Review of a minibinder design against Cmr5

The target was the CRISPR type III-B/RAMP module-associated protein Cmr5 from the PVC group, possibly a single domain of it.

Target sequence: MPLQNLEQVRAKHALEFARKVEERKVNASGKEGGDAMKKIPPMIMANGLLAAIAFAIEEKRKRDGSTDEMEPRSKGHRAIFNAIAEHLASPEIDITRGVTDAKSLINHLAEKDSNTLKLATDETLAWLGYARRFVSGGDGEGSELEEDVE

Starting binder: SARERRIAELEAMIEETRLAGQRLIAENEALKAANGGKLSKETEDEFWDSMNPLFDQNVALRAELRLLQ

Folding the sequences together gives this model.
């Protein structure tokens, strides 16, 4: 049984993700990630979780011309849904056990019943409530984060 | 029962926030299309000023609904 309540788990995982974004280990907002953190929550709310993941797993051909390799159409969307997949599969949440990235997440949820999809959707939105606040905006508005944060 | 009535109220309120969000997105996309794919900062700020409270409300309503189920 987890030692933390659900809100603590959501906040902890969202802070871990925000730290990776701040340290530039992932591109989830700002110039490299675009407006993905601002756009994903309304996309899920309006169009549903599966449609939002489907957009996040879209790929395009790399432009270097020397290889036929694929890359995410949106690095920001992909990074956020990879983090969502990790959160949903974490032991404390355990909605999608064994699923660790956006591609496997949509495959997994497409096989499950509507109750599982509803639980994943509710939890994803709850997590995004925290992640949205912790990840600085990509347009430079992160200056609202005070230097006095200890 | 009172619990069943509250659940139905919450579900309706959640649906209202979803529809309102869809309308805001559709209006914003139509404005972009009419303006060569660009929106003024004022128009984008108005969109997020409207969308953000709907989002917070949607999350809060879902949390309350789960406590009743």
């Amino acid at each position: 049984m987890p030692l933390q309540n659900l809100e603590q788990v959501r906040a902890k995982h969202a802070l871990e993700f925000a730290r990776k974004v701040e340290e530039r280990k992932v591109n989830a907002s700002g110039k490299e990630g675009g407006d993905a953190m601002k756009k994903i929550p309304p996309m899920i709310m309006a169009n549903g979780l599966l449609a939002a993941i489907a957009f996040a797993i879209e790929e395009k051909r790399k432009r270097d011309g020397s290889t036929d390799e694929m890359e995410p159409r949106s690095k920001g969307h992909r990074a956020i849904f990879n983090a969502i997949a990790e959160h949903l599969a974490s032991p404390e949440i355990d909605i999608t056990r064994g699923v660790t990235d956006a591609k496997s997440l949509i495959n997994h949820l497409a096989e499950k019943d509507s109750n599982t999809l509803k639980l994943a959707t509710d939890e994803t939105l709850a997590w995004l409530g925290y992640a949205r606040r912790f990840v600085s905006g990509g347009d430079g508005e992160g200056s609202e984060l005070e230097e006095d944060v200890e | 029962s009172a619990r069943e009535r509250r659940i139905a109220e919450l579900e309706a309120m959640i649906e209202e926030t979803r529809l309102a969000g869809q309308r805001l997105i559709a209006e914003n996309e139509a404005l972009k299309a009419a303006n060569g794919g660009k929106l003024s900062k004022e128009t984008e700020d108005e969109f997020w000023d409207s969308m953000n409270p709907l989002f917070d409300q949607n999350v809060a309503l879902r949390a309350e609904l789960r406590l009743l189920q």

All structures and outcomes below were computed by a structure prediction model, and none was measured in a laboratory.

Trial 1 made the substitutions E27S and R66K in the starting binder. E27 had no stable contact, while R66 lay against target L119 and formed a salt bridge with target D122. After both changes, the predicted affinity was much higher, and this design became the parent. Neither new side chain engaged the target. Elsewhere, binder I25 and W48 reached target M43, binder L54 reached target M45, and binder K32 no longer sat near the like charge of target K39. The gain may have come from this closer fit, but neither substitution could be credited alone.

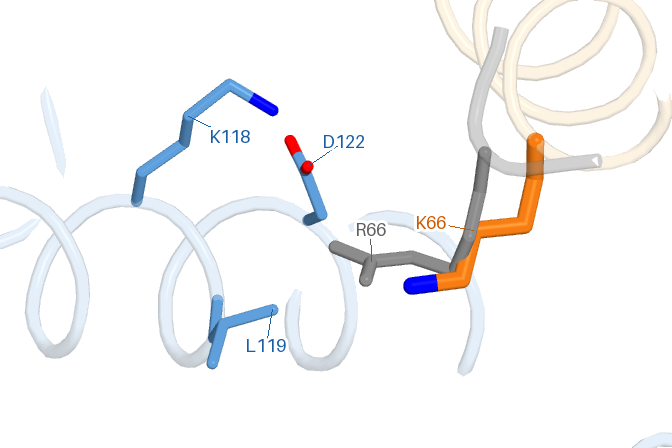
R66K beside target K118, L119 and D122, with the old side chain gray, the new one orange and target residues blue. Dashes in these pictures mark polar contacts in a single prediction; some don't hold up in repeat predictions, and the text doesn't count them.

Trial 2 combined I25V and F55H. I25, on the first helix, touched target M43. F55, on the second, sat among target P41, P42, M45, L125, L128, G129 and R132. Per the model, the pair probably impaired recognition of the target, so the parent stayed. The binder shifted, and V25 met target P42. H55 hydrogen-bonded to target R132 and the L125 backbone but lost P42, M45 and G129. A polar ring may have been a poor exchange in this largely nonpolar patch.

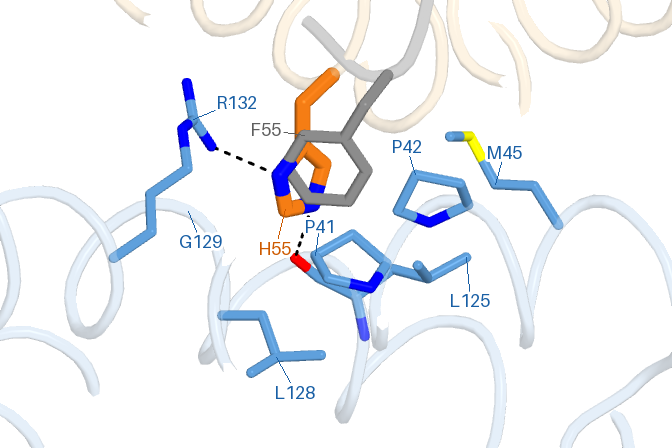
F55H with target P41, P42, M45, L125, L128, G129 and R132.

Trial 3 introduced W48E and K66R. W48 covered target K38, K39, P42 and M43, whereas K66 had no lasting contact. According to the structural model, binding increased, and both substitutions were carried forward. E48 formed a salt bridge with target K38, and R66 only grazed target L119. Binder R18 and Q22 gained hydrogen bonds to the target's A46 backbone and N47, respectively. These polar contacts may have offset the lost tryptophan packing, although the restored arginine could also have contributed.

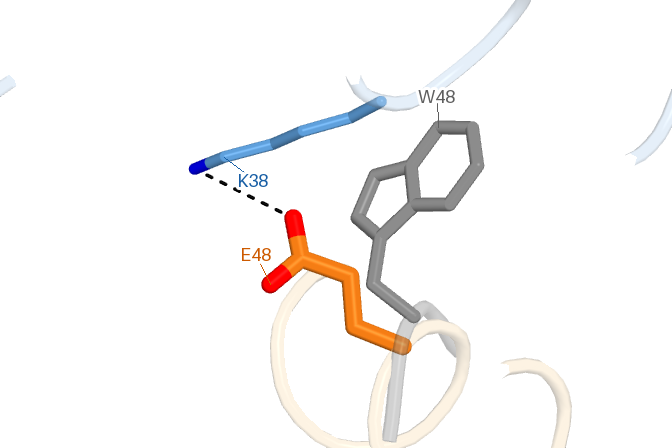
W48E beside target K38, with the old binder overlaid on the new pose.

Trial 4 paired T17L with V59Y. T17 skimmed target M45, and V59 rested against target L125. The predicted result was a large setback, and the parent was kept. The model could not place the binder reliably, leaving no new contacts to examine. Both substitutions added bulk at the interface, so crowding was a plausible cause, especially from a tyrosine in a space that had held valine.

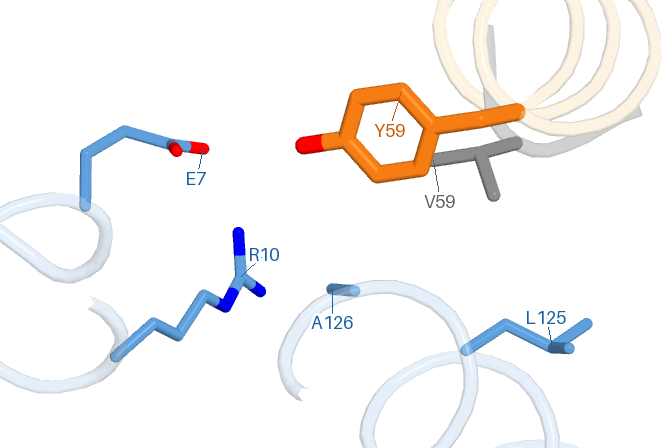
V59Y with target E7, R10, L125 and A126.

Trial 5 tested E48W and Q57E. E48 had the salt bridge to target K38, and Q57 had no regular partner. Here the predicted binding held about level, and the parent was unchanged. W48 lay across target K39, P42 and M43, while E57 stayed free. The hydrogen bonds gained in trial 3 disappeared as nonpolar contacts returned. Position 48 therefore seemed to allow either charge pairing or broad aromatic packing.

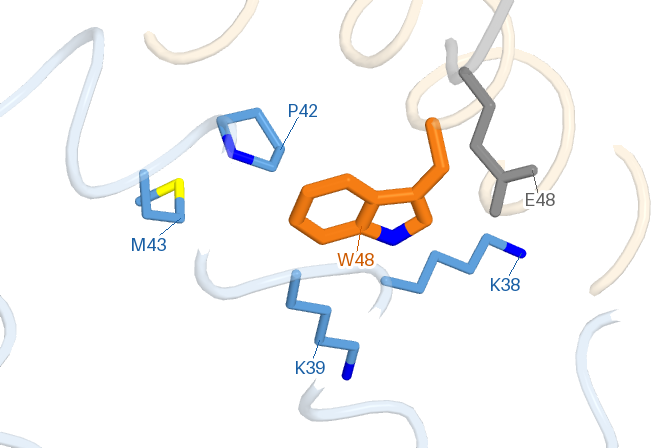
E48W with target K38, K39, P42 and M43.

Trial 6 made E44I and R62Q. E44 sat near the like charge of target D35, while R62 lay along target L125 and formed a salt bridge with target D122. With these substitutions, the binder was expected to bind far less tightly, and neither was kept. No dependable complex emerged. Glutamine is shorter than arginine and uncharged, so losing the D122 pairing probably outweighed any relief of repulsion, though I44 may have done its own harm.

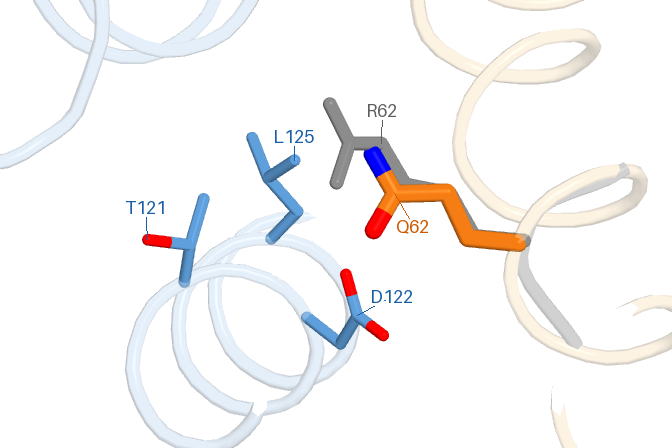
R62Q with target T121, D122 and L125, the variant overlaid on the earlier design's pose.

Trial 7 combined F47A and D56N. F47 brushed target P42, and D56 formed salt bridges with target R132 and R133. After the changes, the computed affinity was lower, and the parent stood. A47 had no persistent contact, N56 managed only a hydrogen bond to R132, and binder F55 lost target M45. A neutral amide probably suited the arginine pair less well than a carboxylate, but removing the F47 ring could also have loosened the packing.

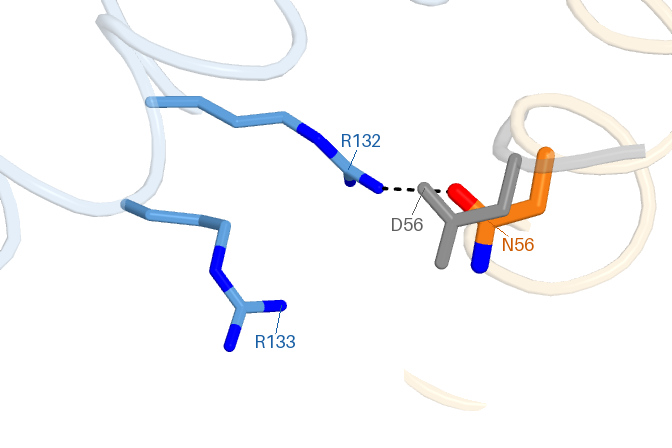
D56N with target R132 and R133.

Trial 8 introduced I25L, N52Q, L54I and N58D. I25 touched target P42, and N52 hydrogen-bonded to target R132. L54 lay at the edge of target M45, and N58 pressed against it. Per the model, the set probably impaired recognition severely, and it was dropped. The binder's position was too uncertain to show contacts. Although each change looked conservative, D58 would have put a charge against a nonpolar methionine, one possible cause among several.

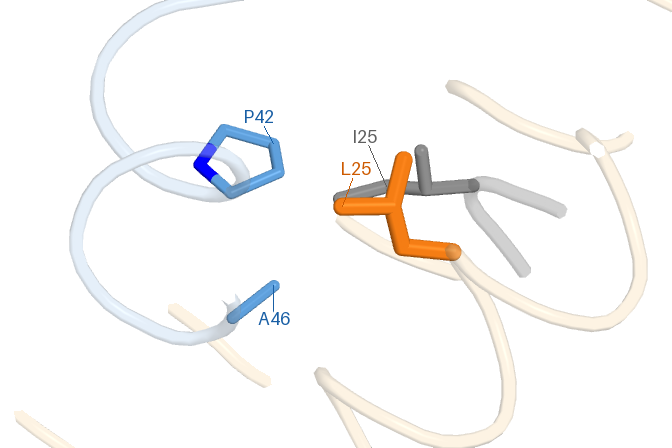
I25L with target P42 and A46.

Trial 9 paired F55Y with N58E. F55 contacted target P41, M45, L125, L128 and R132, and N58 also leaned on M45. According to the structural model, binding decreased sharply, so the parent remained. Again there was no trustworthy placement. A hydroxyl and a carboxylate are both costly to take out of water without a partner, and either might have disrupted this nonpolar region.

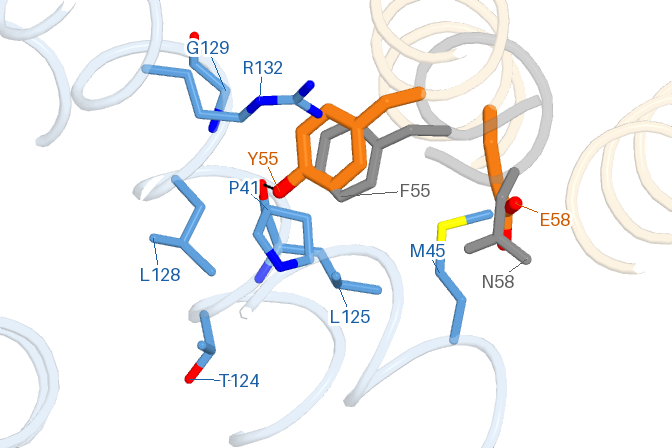
F55Y and N58E with target P41, M45, T124, L125, L128, G129 and R132.

Trial 10 tested E44R and F55M. E44 was close to target D35, and F55 spanned the patch from target P41 to L125 and L128. In prediction this was a setback, and neither substitution was adopted. R44 came only marginally into contact with target D35 and E144. M55 touched target P41, P42, M45 and R132 but missed both leucines. A flexible chain, though hydrophobic, apparently could not cover the patch as the flat ring had.

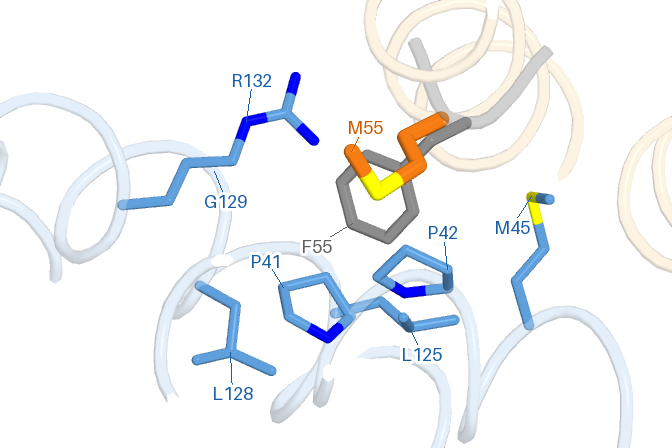
F55M with target P41, P42, M45, L125, L128, G129 and R132.

Trial 11 made R18E, I25Y, D56N and R62E. R18 hydrogen-bonded to the backbone of target A46, and I25 touched target P42. D56 paired with target R132 and R133, and R62 with target D122. Modelled binding worsened greatly, and the parent was retained. The model found no convincing arrangement. The set removed charge pairing at both 56 and 62 and would have put an acid opposite D122, a likely explanation, although the first-helix changes could have added to it.

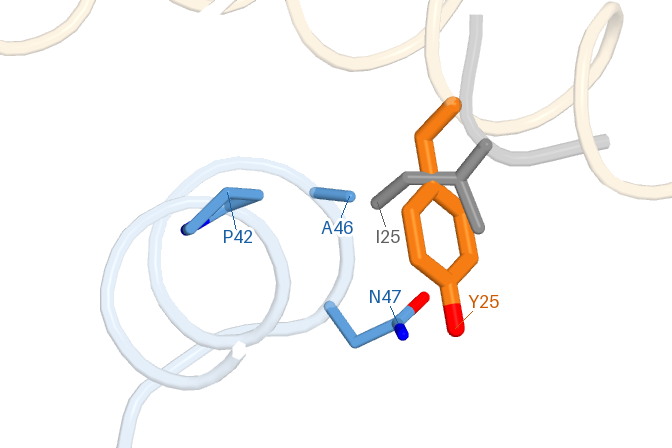
I25Y with target P42, A46 and N47.

Trial 12 combined M13Q, E48W, P53A and Q57E. Only E48 had a stable contact, with target K38. With this set, the binder was expected to bind more tightly, and it became the parent. W48 covered target K38, K39, P42 and M43, and binder N52 gained contact with P42 and a hydrogen bond to the K38 backbone. Q13, A53 and E57 stayed clear of the target. E48W and Q57E had been neutral together in trial 5, which pointed to M13Q, P53A or both. Proline lacks the backbone NH that a helix needs, so alanine may have steadied the stretch carrying N52 and F55.

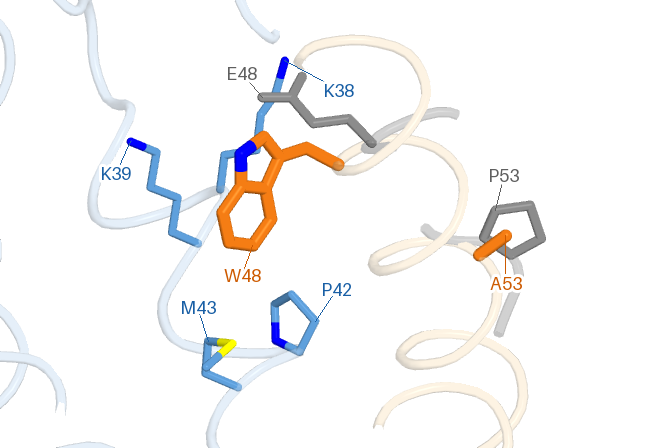
E48W and P53A with target K38, K39, P42 and M43, the old binder overlaid on the new pose.

Trial 13 introduced K41G and D49E at two second-helix positions with no consistent target contact. Afterwards, the predicted affinity was about the same, and the parent stayed. Neither new residue engaged the target, which probably explained the tolerance.

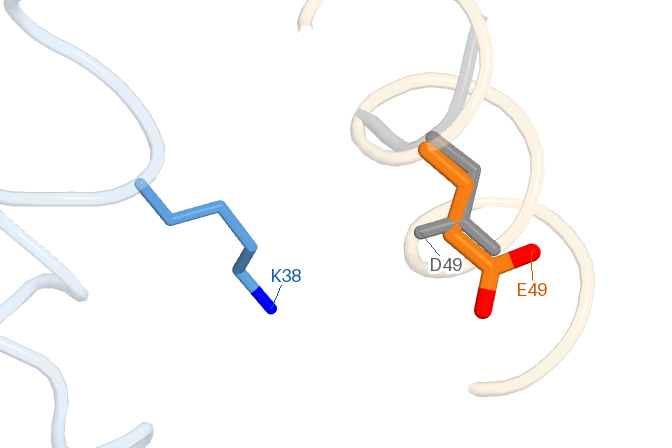
D49E beside target K38.

Trial 14 paired R18K with W48Y. R18 rested on target A46, and W48 on target K38, K39, P42 and M43. Per the model, recognition was probably left intact, and the parent was not replaced. K18 only grazed target M45 and A46. Y48 kept the target lysines but lost P42 and M43, and binder R66 lost a salt bridge to target E7. These contacts seemed dispensable, consistent with the earlier latitude at position 48.

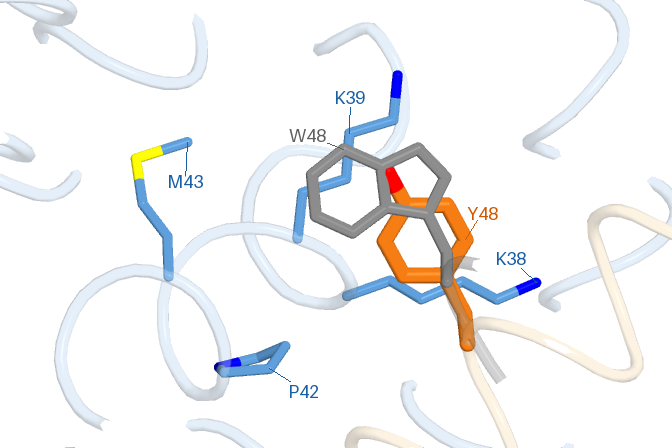
W48Y with target K38, K39, P42 and M43.

Trial 15 tested M51W and F55L. M51 touched target P42, beside the broad patch occupied by F55. According to the structural model, binding decreased greatly, and both were discarded. The binder moved, with W51 taking up target P41, P42 and M45 while L55 kept only target L125. Binder Q22 lost its hydrogen bond to the target A46 backbone. An aromatic ring one helical turn away apparently could not stand in for F55, and its bulk may have displaced the binder.

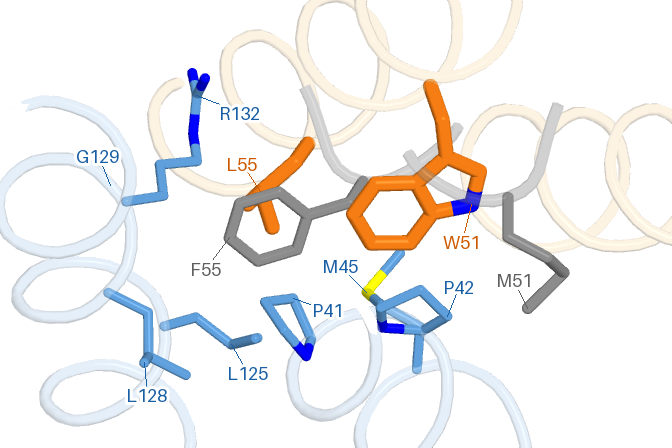
F55L and M51W with target P41, P42, M45, L125, L128, G129 and R132.

Trial 16 made T17S and N58L. T17 lay at the fringe of target M45, and N58 sat against it. The computed outcome was a major setback, leaving the parent in place. Both new residues kept similar contacts with M45, but binder F55 lost target P42 and M45. Leucine may have nudged the neighbouring ring aside, although the contacts did not fully explain so large a loss.

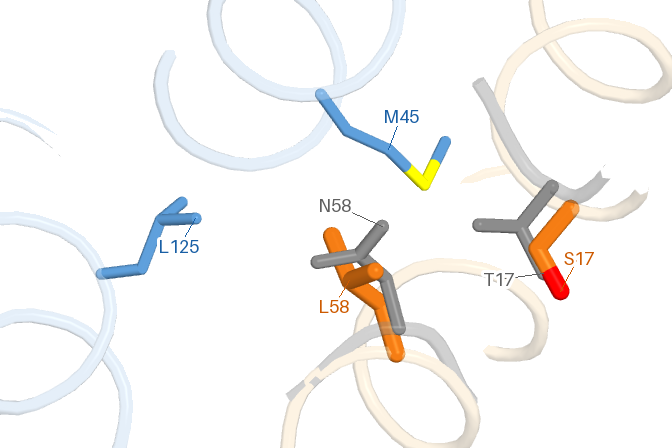
N58L and T17S with target M45 and L125.

Trial 17 combined D45Y, F55S, N58S and R62Y. D45 had no stable contact, F55 filled its nonpolar patch, N58 touched target M45, and R62 paired with target D122. Predicted binding worsened markedly, and the parent was kept. Y45 reached target E141, S55 retained only target P41 and P42, and S58 hardly met M45. Y62 lay against target D122 and L125 without a salt bridge. Binder R66 paired with D122 instead, but probably could not compensate for so much lost packing.

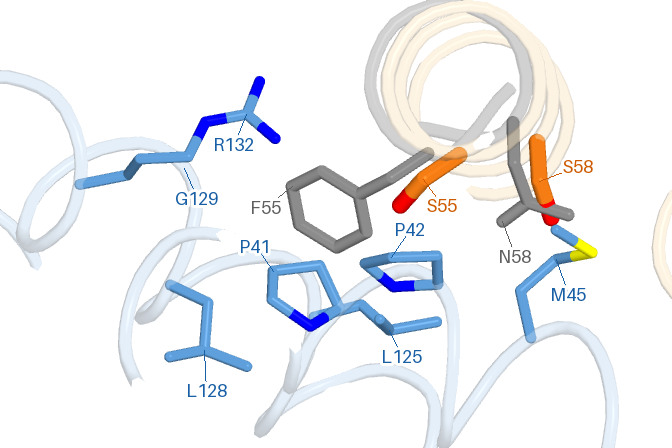
F55S and N58S with target P41, P42, M45, L125, L128, G129 and R132.

The best design came from trial 12. It had a confidently modelled interface and was predicted to bind far better than the start. Its net substitutions were M13Q, E27S, P53A and Q57E. None made a stable target contact, suggesting that they acted through the binder's shape or stability.

Final binder: SARERRIAELEAQIEETRLAGQRLIASNEALKAANGGKLSKETEDEFWDSMNALFDENVALRAELRLLQ

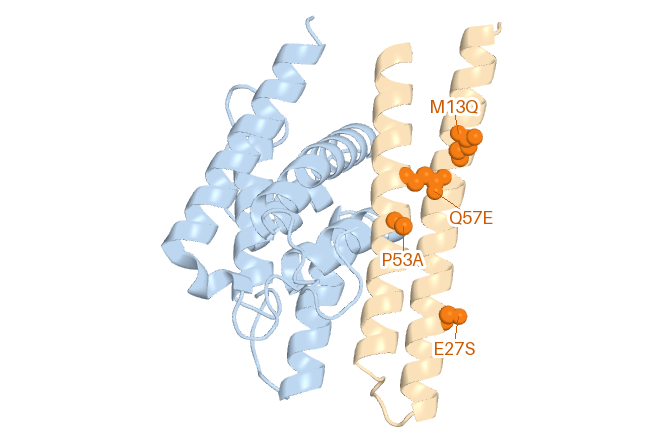
The final complex, with the target pale blue, the binder pale orange and side chains that differ from the start as orange spheres.

The predictions favored an interface centred on the binder's second helix, with phenylalanine at 55 against target P41, P42, M45, L125, L128, G129 and R132. Every design that replaced it fared worse. Around it they favored M51 on target P42, N52 by target K38 and R132, L54 and a compact, neutral N58 on target M45, and a small nonpolar residue at 59. They also favored an acid at 56 for target R132 and R133, and arginine at 62 for target D122. On the first helix, R18, Q22 and I25 covered target A46 and M43, with lysine tolerated at 18. Position 48 accepted tryptophan, tyrosine or glutamate near target K38, and a salt bridge from 66 appeared optional.

The predictions argued against polar or non-aromatic replacements at 55, acids or leucine at 58, added bulk at 51 or 59, and loss of charge at 56 or 62, and they tentatively preferred alanine to proline at 53. Because every trial changed several residues, these preferences remained inferences, best supported by the repeated results at 55, 58 and 62.